A largely hydrophobic patch, bordered by loops and acidic side chains, is the surface that this 84-residue, three-helix minibinder covers. It belongs to a bacterial target, the Activator of Hsp90 ATPase homologue 1/2-like C-terminal domain-containing protein. All structures and binding effects described here are inferred by computation, and none has been measured.

Target sequence: MKTIYTIGEDKKTLIAERSFTAPLEKVWAAWTDSDLLEKWWAPAPWMARTKSFEFKEGGAWHYYMEGPEGEKHWCLNSYLIITPLASFTAVDSFCDEDGKVNEDLPTSHWEVQFDEEGDTVKIIVTTTYASEKDLGVVTDMGMKEGFNQGLDQLEALLAG

Starting binder: MSNSDKIEEYKRRVDYLMKRAKEARENPENNPDDFRKIRRAVRKLRREVEEFMGSSDLTPEEREELKELRRLLELMEKLFSYRR

This is the structural model for those sequences.
Amino acid sequence: MKTIYTIGEDKKTLIAERSFTAPLEKVWAAWTDSDLLEKWWAPAPWMARTKSFEFKEGGAWHYYMEGPEGEKHWCLNSYLIITPLASFTAVDSFCDEDGKVNEDLPTSHWEVQFDEEGDTVKIIVTTTYASEKDLGVVTDMGMKEGFNQGLDQLEALLAG
Amino acid sequence: MSNSDKIEEYKRRVDYLMKRAKEARENPENNPDDFRKIRRAVRKLRREVEEFMGSSDLTPEEREELKELRRLLELMEKLFSYRR
Repeated sequence: MKTIYTIGEDKKTLIAERSFTAPLEKVWAAWTDSDLLEKWWAPAPWMARTKSFEFKEGGAWHYYMEGPEGEKHWCLNSYLIITPLASFTAVDSFCDEDGKVNEDLPTSHWEVQFDEEGDTVKIIVTTTYASEKDLGVVTDMGMKEGFNQGLDQLEALLAG
Repeated sequence: MSNSDKIEEYKRRVDYLMKRAKEARENPENNPDDFRKIRRAVRKLRREVEEFMGSSDLTPEEREELKELRRLLELMEKLFSYRR
């Protein structure tokens, strides 16, 4: 299926919509279980590797993106509001190995909504950056392309 | 070469790498090795900028310009996960 992207009226929000033919519980698990996230989150040949994971309000996913030459790019996804099987919100940041957020790099607020429609689940990912400039820099560097490849990998995971 | 001249050289090299990365993303099937070459070039330039910052007597303005270039290069490195 194809991912549809929309820029919010504030010009600093990116909205991604994509549907998956799978049970809601399976799609929810793929976004909320680190073992499953590691299978699809990073566009190949990059891989996500978890240091720690607590999917609860106030918890976090502390992980790194491992590159084909052994690069390690640390990330932190800090969970805010969780409504099981319906939505969650989080703050996504670059960080170091100890989880200290790199405040010189962009952070973003994520809302992930799960909308069950017959035998499909529509995922709506709303990502808000601090400014139009931050969104522009991240998209110019290929964020949409990488996220779309990750969603293609999720589609394959859900089919198998 | 003055600090200003060196900073302008770094700005041109950053611009070039951003353009090459954009072109490679738009045509990924035609240039599989380009991302590896660009990743390595970005990492090298970041190290050059960091070394220059540590070994040069910089004005506060020059230091801020170099910090911004370092920030862009670091972000480019971290976002290469969007391509093979």

The binder's third helix lies across the target's Trp46, Phe94, Leu105, Val138 and Met141. Arginines on helix 2 pair with the target's Glu69 and Glu71, while helix 1 reaches the backbone of target Asp140. Each variant adds one binder mutation to the incumbent, the best design so far.

What happens when Arg25, on helix 1, is mutated to Met?

Result: The variant ties with the incumbent in silico and is not kept. Arginine hydrogen-bonds to the backbone of target Asp140 and rests on Gly142. Methionine gives up the bond but lies against target Met141 as well as Gly142, which may compensate.

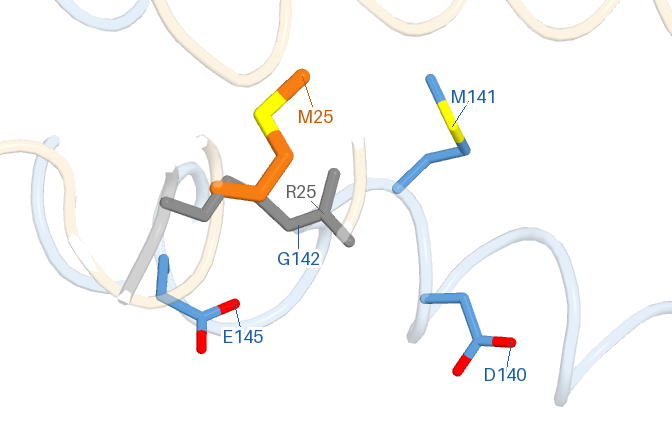
Arg25 to Met, with the old side chain in gray, the new one in orange, and target Asp140, Met141 and Gly142 in blue. Only one of the repeated predictions is pictured each time, with dashes for its possible hydrogen bonds; only those that persist from model to model count as bonds in the text.

How does Arg36 to Lys, on helix 2, fare?

Result: The mutation is predicted to be harmless, but brings no gain. Either positive side chain only grazes target Glu69, so there is probably little to change.

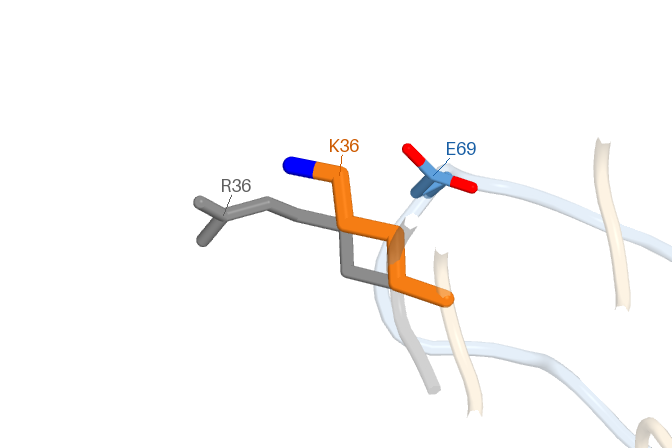
Arg36 to Lys beside target Glu69.

What about Glu74 to Asp, on helix 3?

Result: In silico it is a draw, and the incumbent stays. The shorter acid still touches target Leu105 but no longer hydrogen-bonds to Asn102, suggesting that this bond is dispensable.

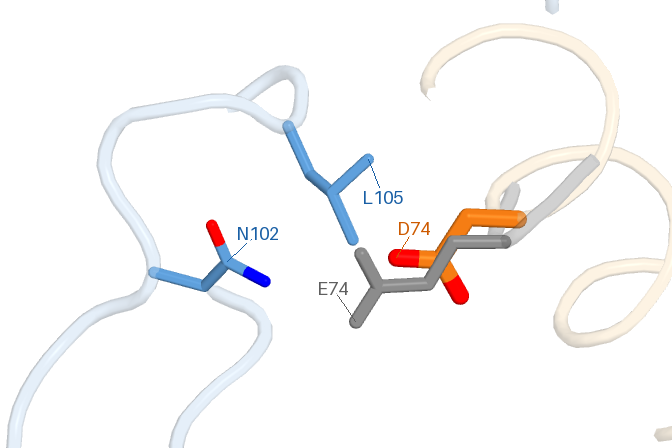
Glu74 to Asp with target Asn102 and Leu105.

Does Arg36 to Ile make a difference?

Result: No real difference is predicted, so arginine remains. Isoleucine, like arginine, merely brushes target Glu69, and the charge here appears unnecessary.

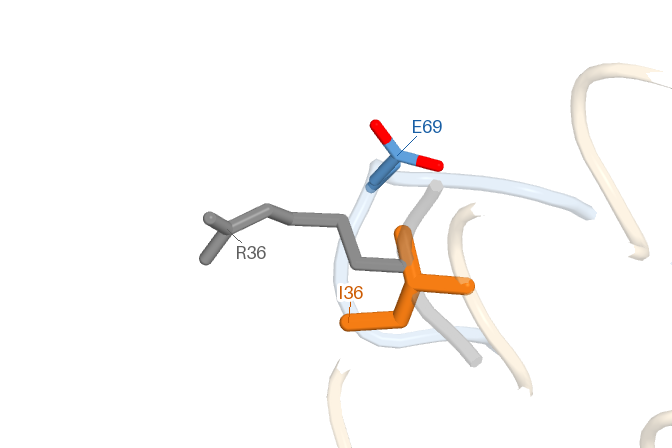
Arg36 to Ile beside target Glu69.

What does Arg83 to Gly do in the binder's C-terminal tail?

Result: This variant outperforms the starting design in silico and becomes the incumbent. The backbone of Arg83 hydrogen-bonds to target Trp46, whereas glycine just skims Pro43. The contacts do not explain the gain, although a more flexible backbone might let the tail settle with less strain.

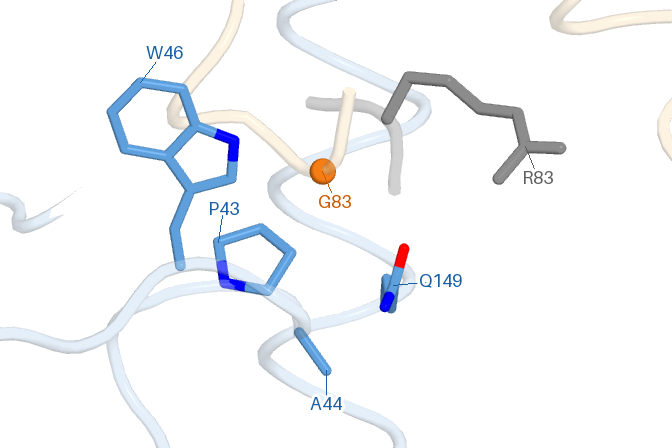
Arg83 to Gly near target Pro43, Ala44, Trp46 and Gln149.

On helix 3, how does Lys78 to Tyr compare?

Result: It comes out level in silico and is set aside. Tyrosine keeps lysine's contacts with target His73, Phe94 and Leu105 and adds a hydrogen bond to the Cys95 backbone. The binder's Tyr82 meanwhile leaves target Met143, possibly offsetting any benefit.

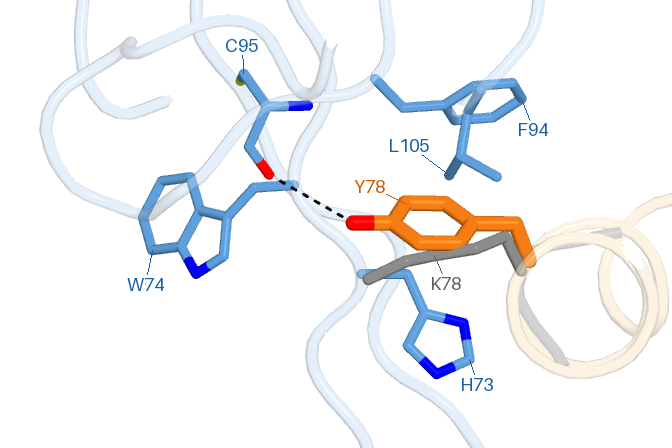
Lys78 to Tyr among target His73, Phe94, Cys95 and Leu105.

What follows from Leu75 to Ala, a turn earlier on that helix?

Result: The mutation is predicted to be harmful, and leucine stays. Leucine spans target Phe94, Pro106, Val137 and Met141, while alanine reaches only Pro106. A lone methyl group probably leaves this hydrophobic surface poorly covered, even though the binder's Leu79 now touches Phe94.

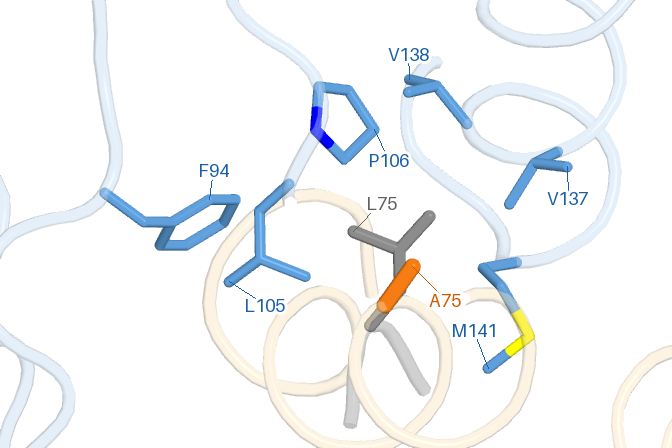
Leu75 to Ala with target Phe94, Pro106, Val137 and Met141.

Where does Glu74 to Gln leave the design?

Result: It underperforms in silico and is dropped. Glutamate engages target Asn102 and Leu105, but glutamine finds no lasting partner, and the binder's Leu72 and Leu75 lose touch with target Met141. Since aspartate is tolerated in the starting design, the negative charge or the Leu105 contact may matter more than the Asn102 bond.

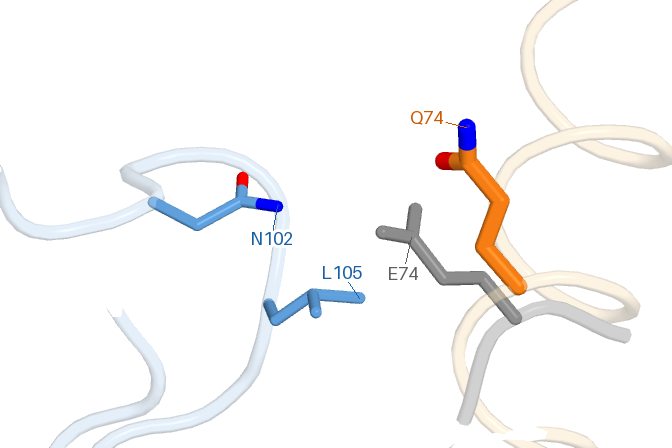
Glu74 to Gln with target Asn102 and Leu105.

What is the effect of Lys78 to Val?

Result: The swap is predicted to be harmless, and the incumbent is unchanged. Valine still meets target His73 and Phe94 but falls short of Leu105. Lysine, tyrosine and valine all offer some nonpolar surface, which may be all this site needs.

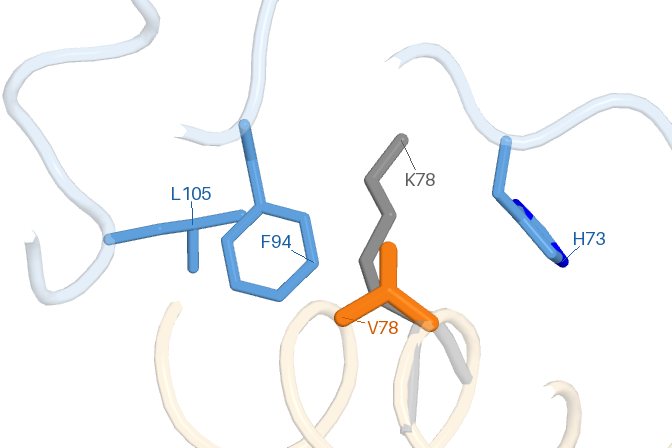
Lys78 to Val facing target His73, Phe94 and Leu105.

And Leu72 to Met, also on helix 3?

Result: The variant roughly matches the incumbent in silico and is not adopted. Leucine touches target Val137 and Met141, and methionine only Val137. Either hydrophobic side chain seems adequate here.

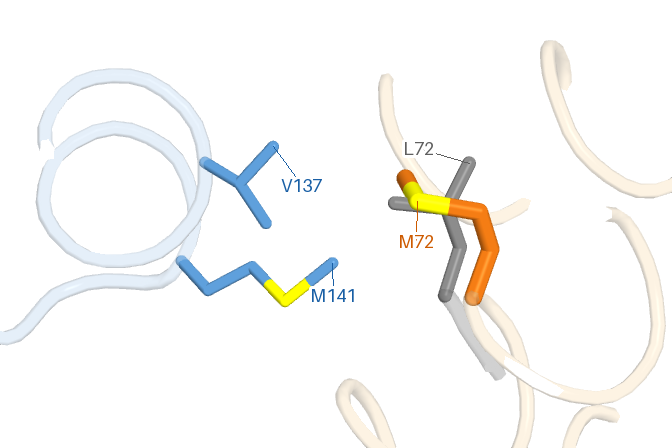
Leu72 to Met near target Val137 and Met141.

What comes of Arg84 to Gln, at the binder's C-terminus?

Result: It outperforms the incumbent in silico by a wide margin and is carried forward along with Gly83. Arginine makes only glancing contact with target Trp46 and Gln149. Glutamine hydrogen-bonds through its own backbone to Trp46 and also bonds to the backbone of target Met141. The binder's Phe80 and Tyr82 now settle onto Met141, with Tyr82 also reaching target Val138. An anchored tail plausibly helps seat the end of helix 3.

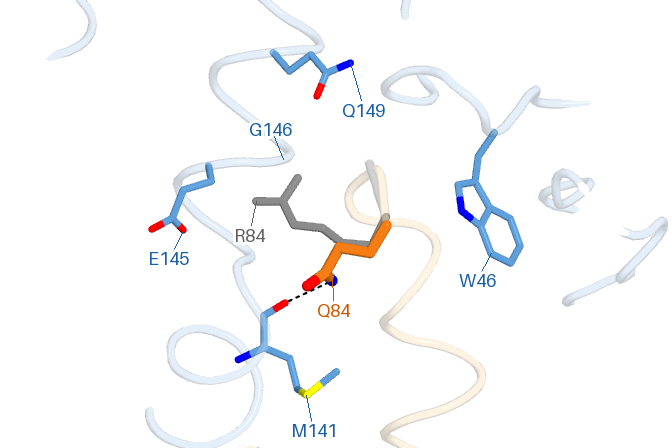
Arg84 to Gln with target Trp46, Met141 and Gln149.

How does helix 3 respond to Leu79 to Phe?

Result: The change is predicted to be very harmful and is discarded. Leucine sits against target Val138 and Met141, and phenylalanine adds Phe94 and Met143. However, the binder's Phe80 and Tyr82 lose their newly gained packing, so the larger ring probably makes its contacts at its neighbors' expense.

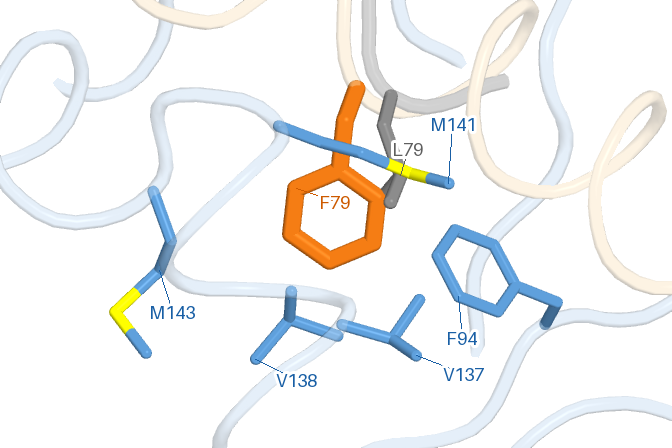
Leu79 to Phe among target Phe94, Val138, Met141 and Met143.

Back on helix 1, what does Arg25 to Leu do?

Result: Leucine underperforms in silico, so arginine stays. Packing against target Met141 and Gly142 survives, but the hydrogen bonds to the Asp140 and Met141 backbones go. Methionine's earlier tie comes in a design where arginine lacks the Met141 bond, so there may now be more to lose, or branched leucine may simply fit less well.

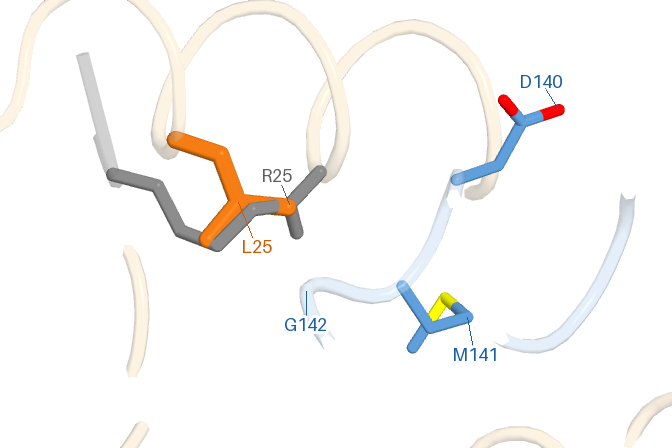
Arg25 to Leu beside target Asp140, Met141 and Gly142.

How does Met76 to Leu, on helix 3, turn out?

Result: It is predicted to be harmful and is not kept. Both residues contact target Met141, but the binder shifts position and its Arg25 loses its hydrogen bonds to the target backbone. Leucine's branched shape may not fit where flexible methionine does.

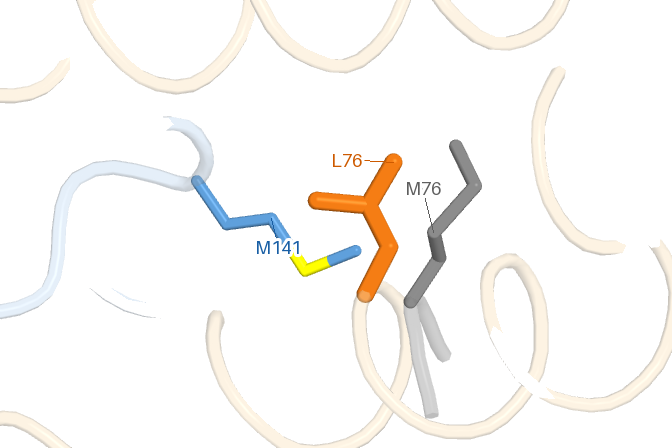
Met76 to Leu next to target Met141.

What happens with Tyr82 to Gly, at the end of helix 3?

Result: The variant underperforms badly in silico, and tyrosine remains. Its ring covers target Val138, Met141, Gly142 and Met143, whereas glycine has only faint contact with Met143 and a few nearby residues. Lost hydrophobic burial is the likely cost, and glycine may also loosen the helix.

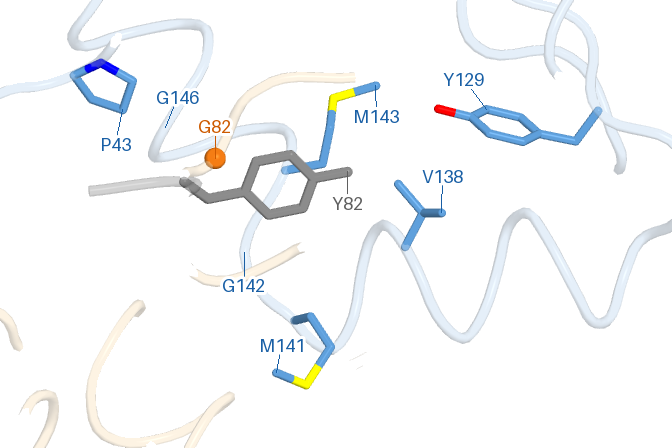
Tyr82 to Gly with target Val138, Met141, Gly142 and Met143.

Next door, what about Ser81 to Gly?

Result: This mutation is predicted to be strongly harmful, leaving the incumbent in place. Serine nestles against target Trp46 and Met65, which glycine hardly reaches, and the binder's Phe80 loses its backbone hydrogen bond to Trp46. Even a small side chain may be important for filling this space and holding the helical turn.

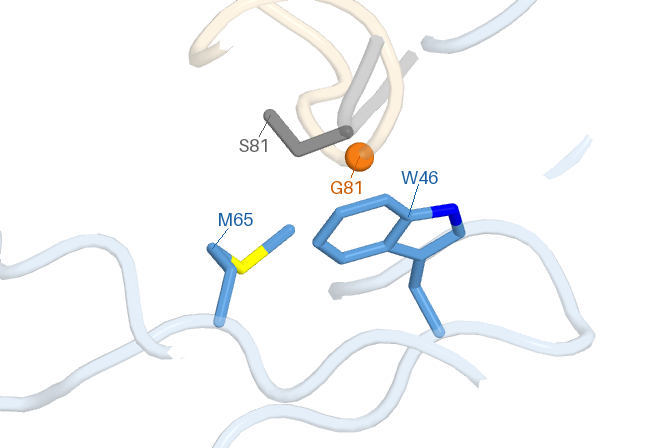
Ser81 to Gly beside target Trp46 and Met65.

What does Phe80 to Val do in the same turn?

Result: In silico, it underperforms by a large margin and is rejected. Phenylalanine leans on target Met141 while its backbone bonds to Trp46, and valine holds no steady contact. The binder's Ser81 picks up a backbone bond to Trp46 but loses target Met65. Valine's short reach and weaker helix preference could both contribute.

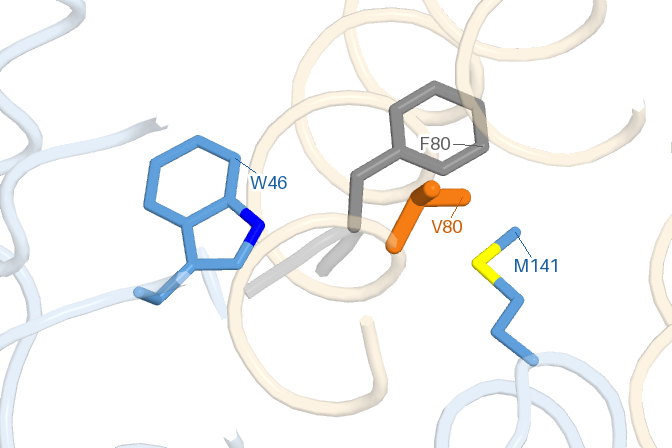
Phe80 to Val with target Trp46 and Met141.

The best design overall combines Arg83 to Gly with Arg84 to Gln. It far outperforms the starting binder in silico, and its interface is predicted with confidence.

Final binder: MSNSDKIEEYKRRVDYLMKRAKEARENPENNPDDFRKIRRAVRKLRREVEEFMGSSDLTPEEREELKELRRLLELMEKLFSYGQ

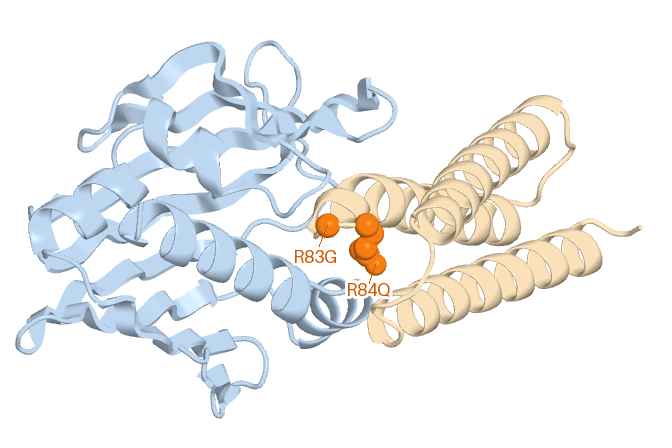
The final complex, with the target in pale blue, the binder in pale orange, and the mutated positions 83 and 84 as orange spheres.

Against this target, the predictions favor a helix 3 closely fitted to the hydrophobic patch: leucines at binder positions 75 and 79, methionine at 76, aromatic rings at 80 and 82, and serine at 81. They also favor a glycine-glutamine tail that hydrogen-bonds to target Trp46 and Met141, an acid at binder position 74 and, with that tail in place, arginine at 25. Binder positions 36, 72 and 78 tolerate the substitutions tried, while Arg39 and Arg40 keep their salt bridges to the target's acidic rim but remain untested. The changes to avoid, by these predictions, are trimming the side chains at 75, 80, 81 or 82, enlarging Leu79 to a ring, placing leucine at 25 or 76, and replacing the acid at 74 with an amide.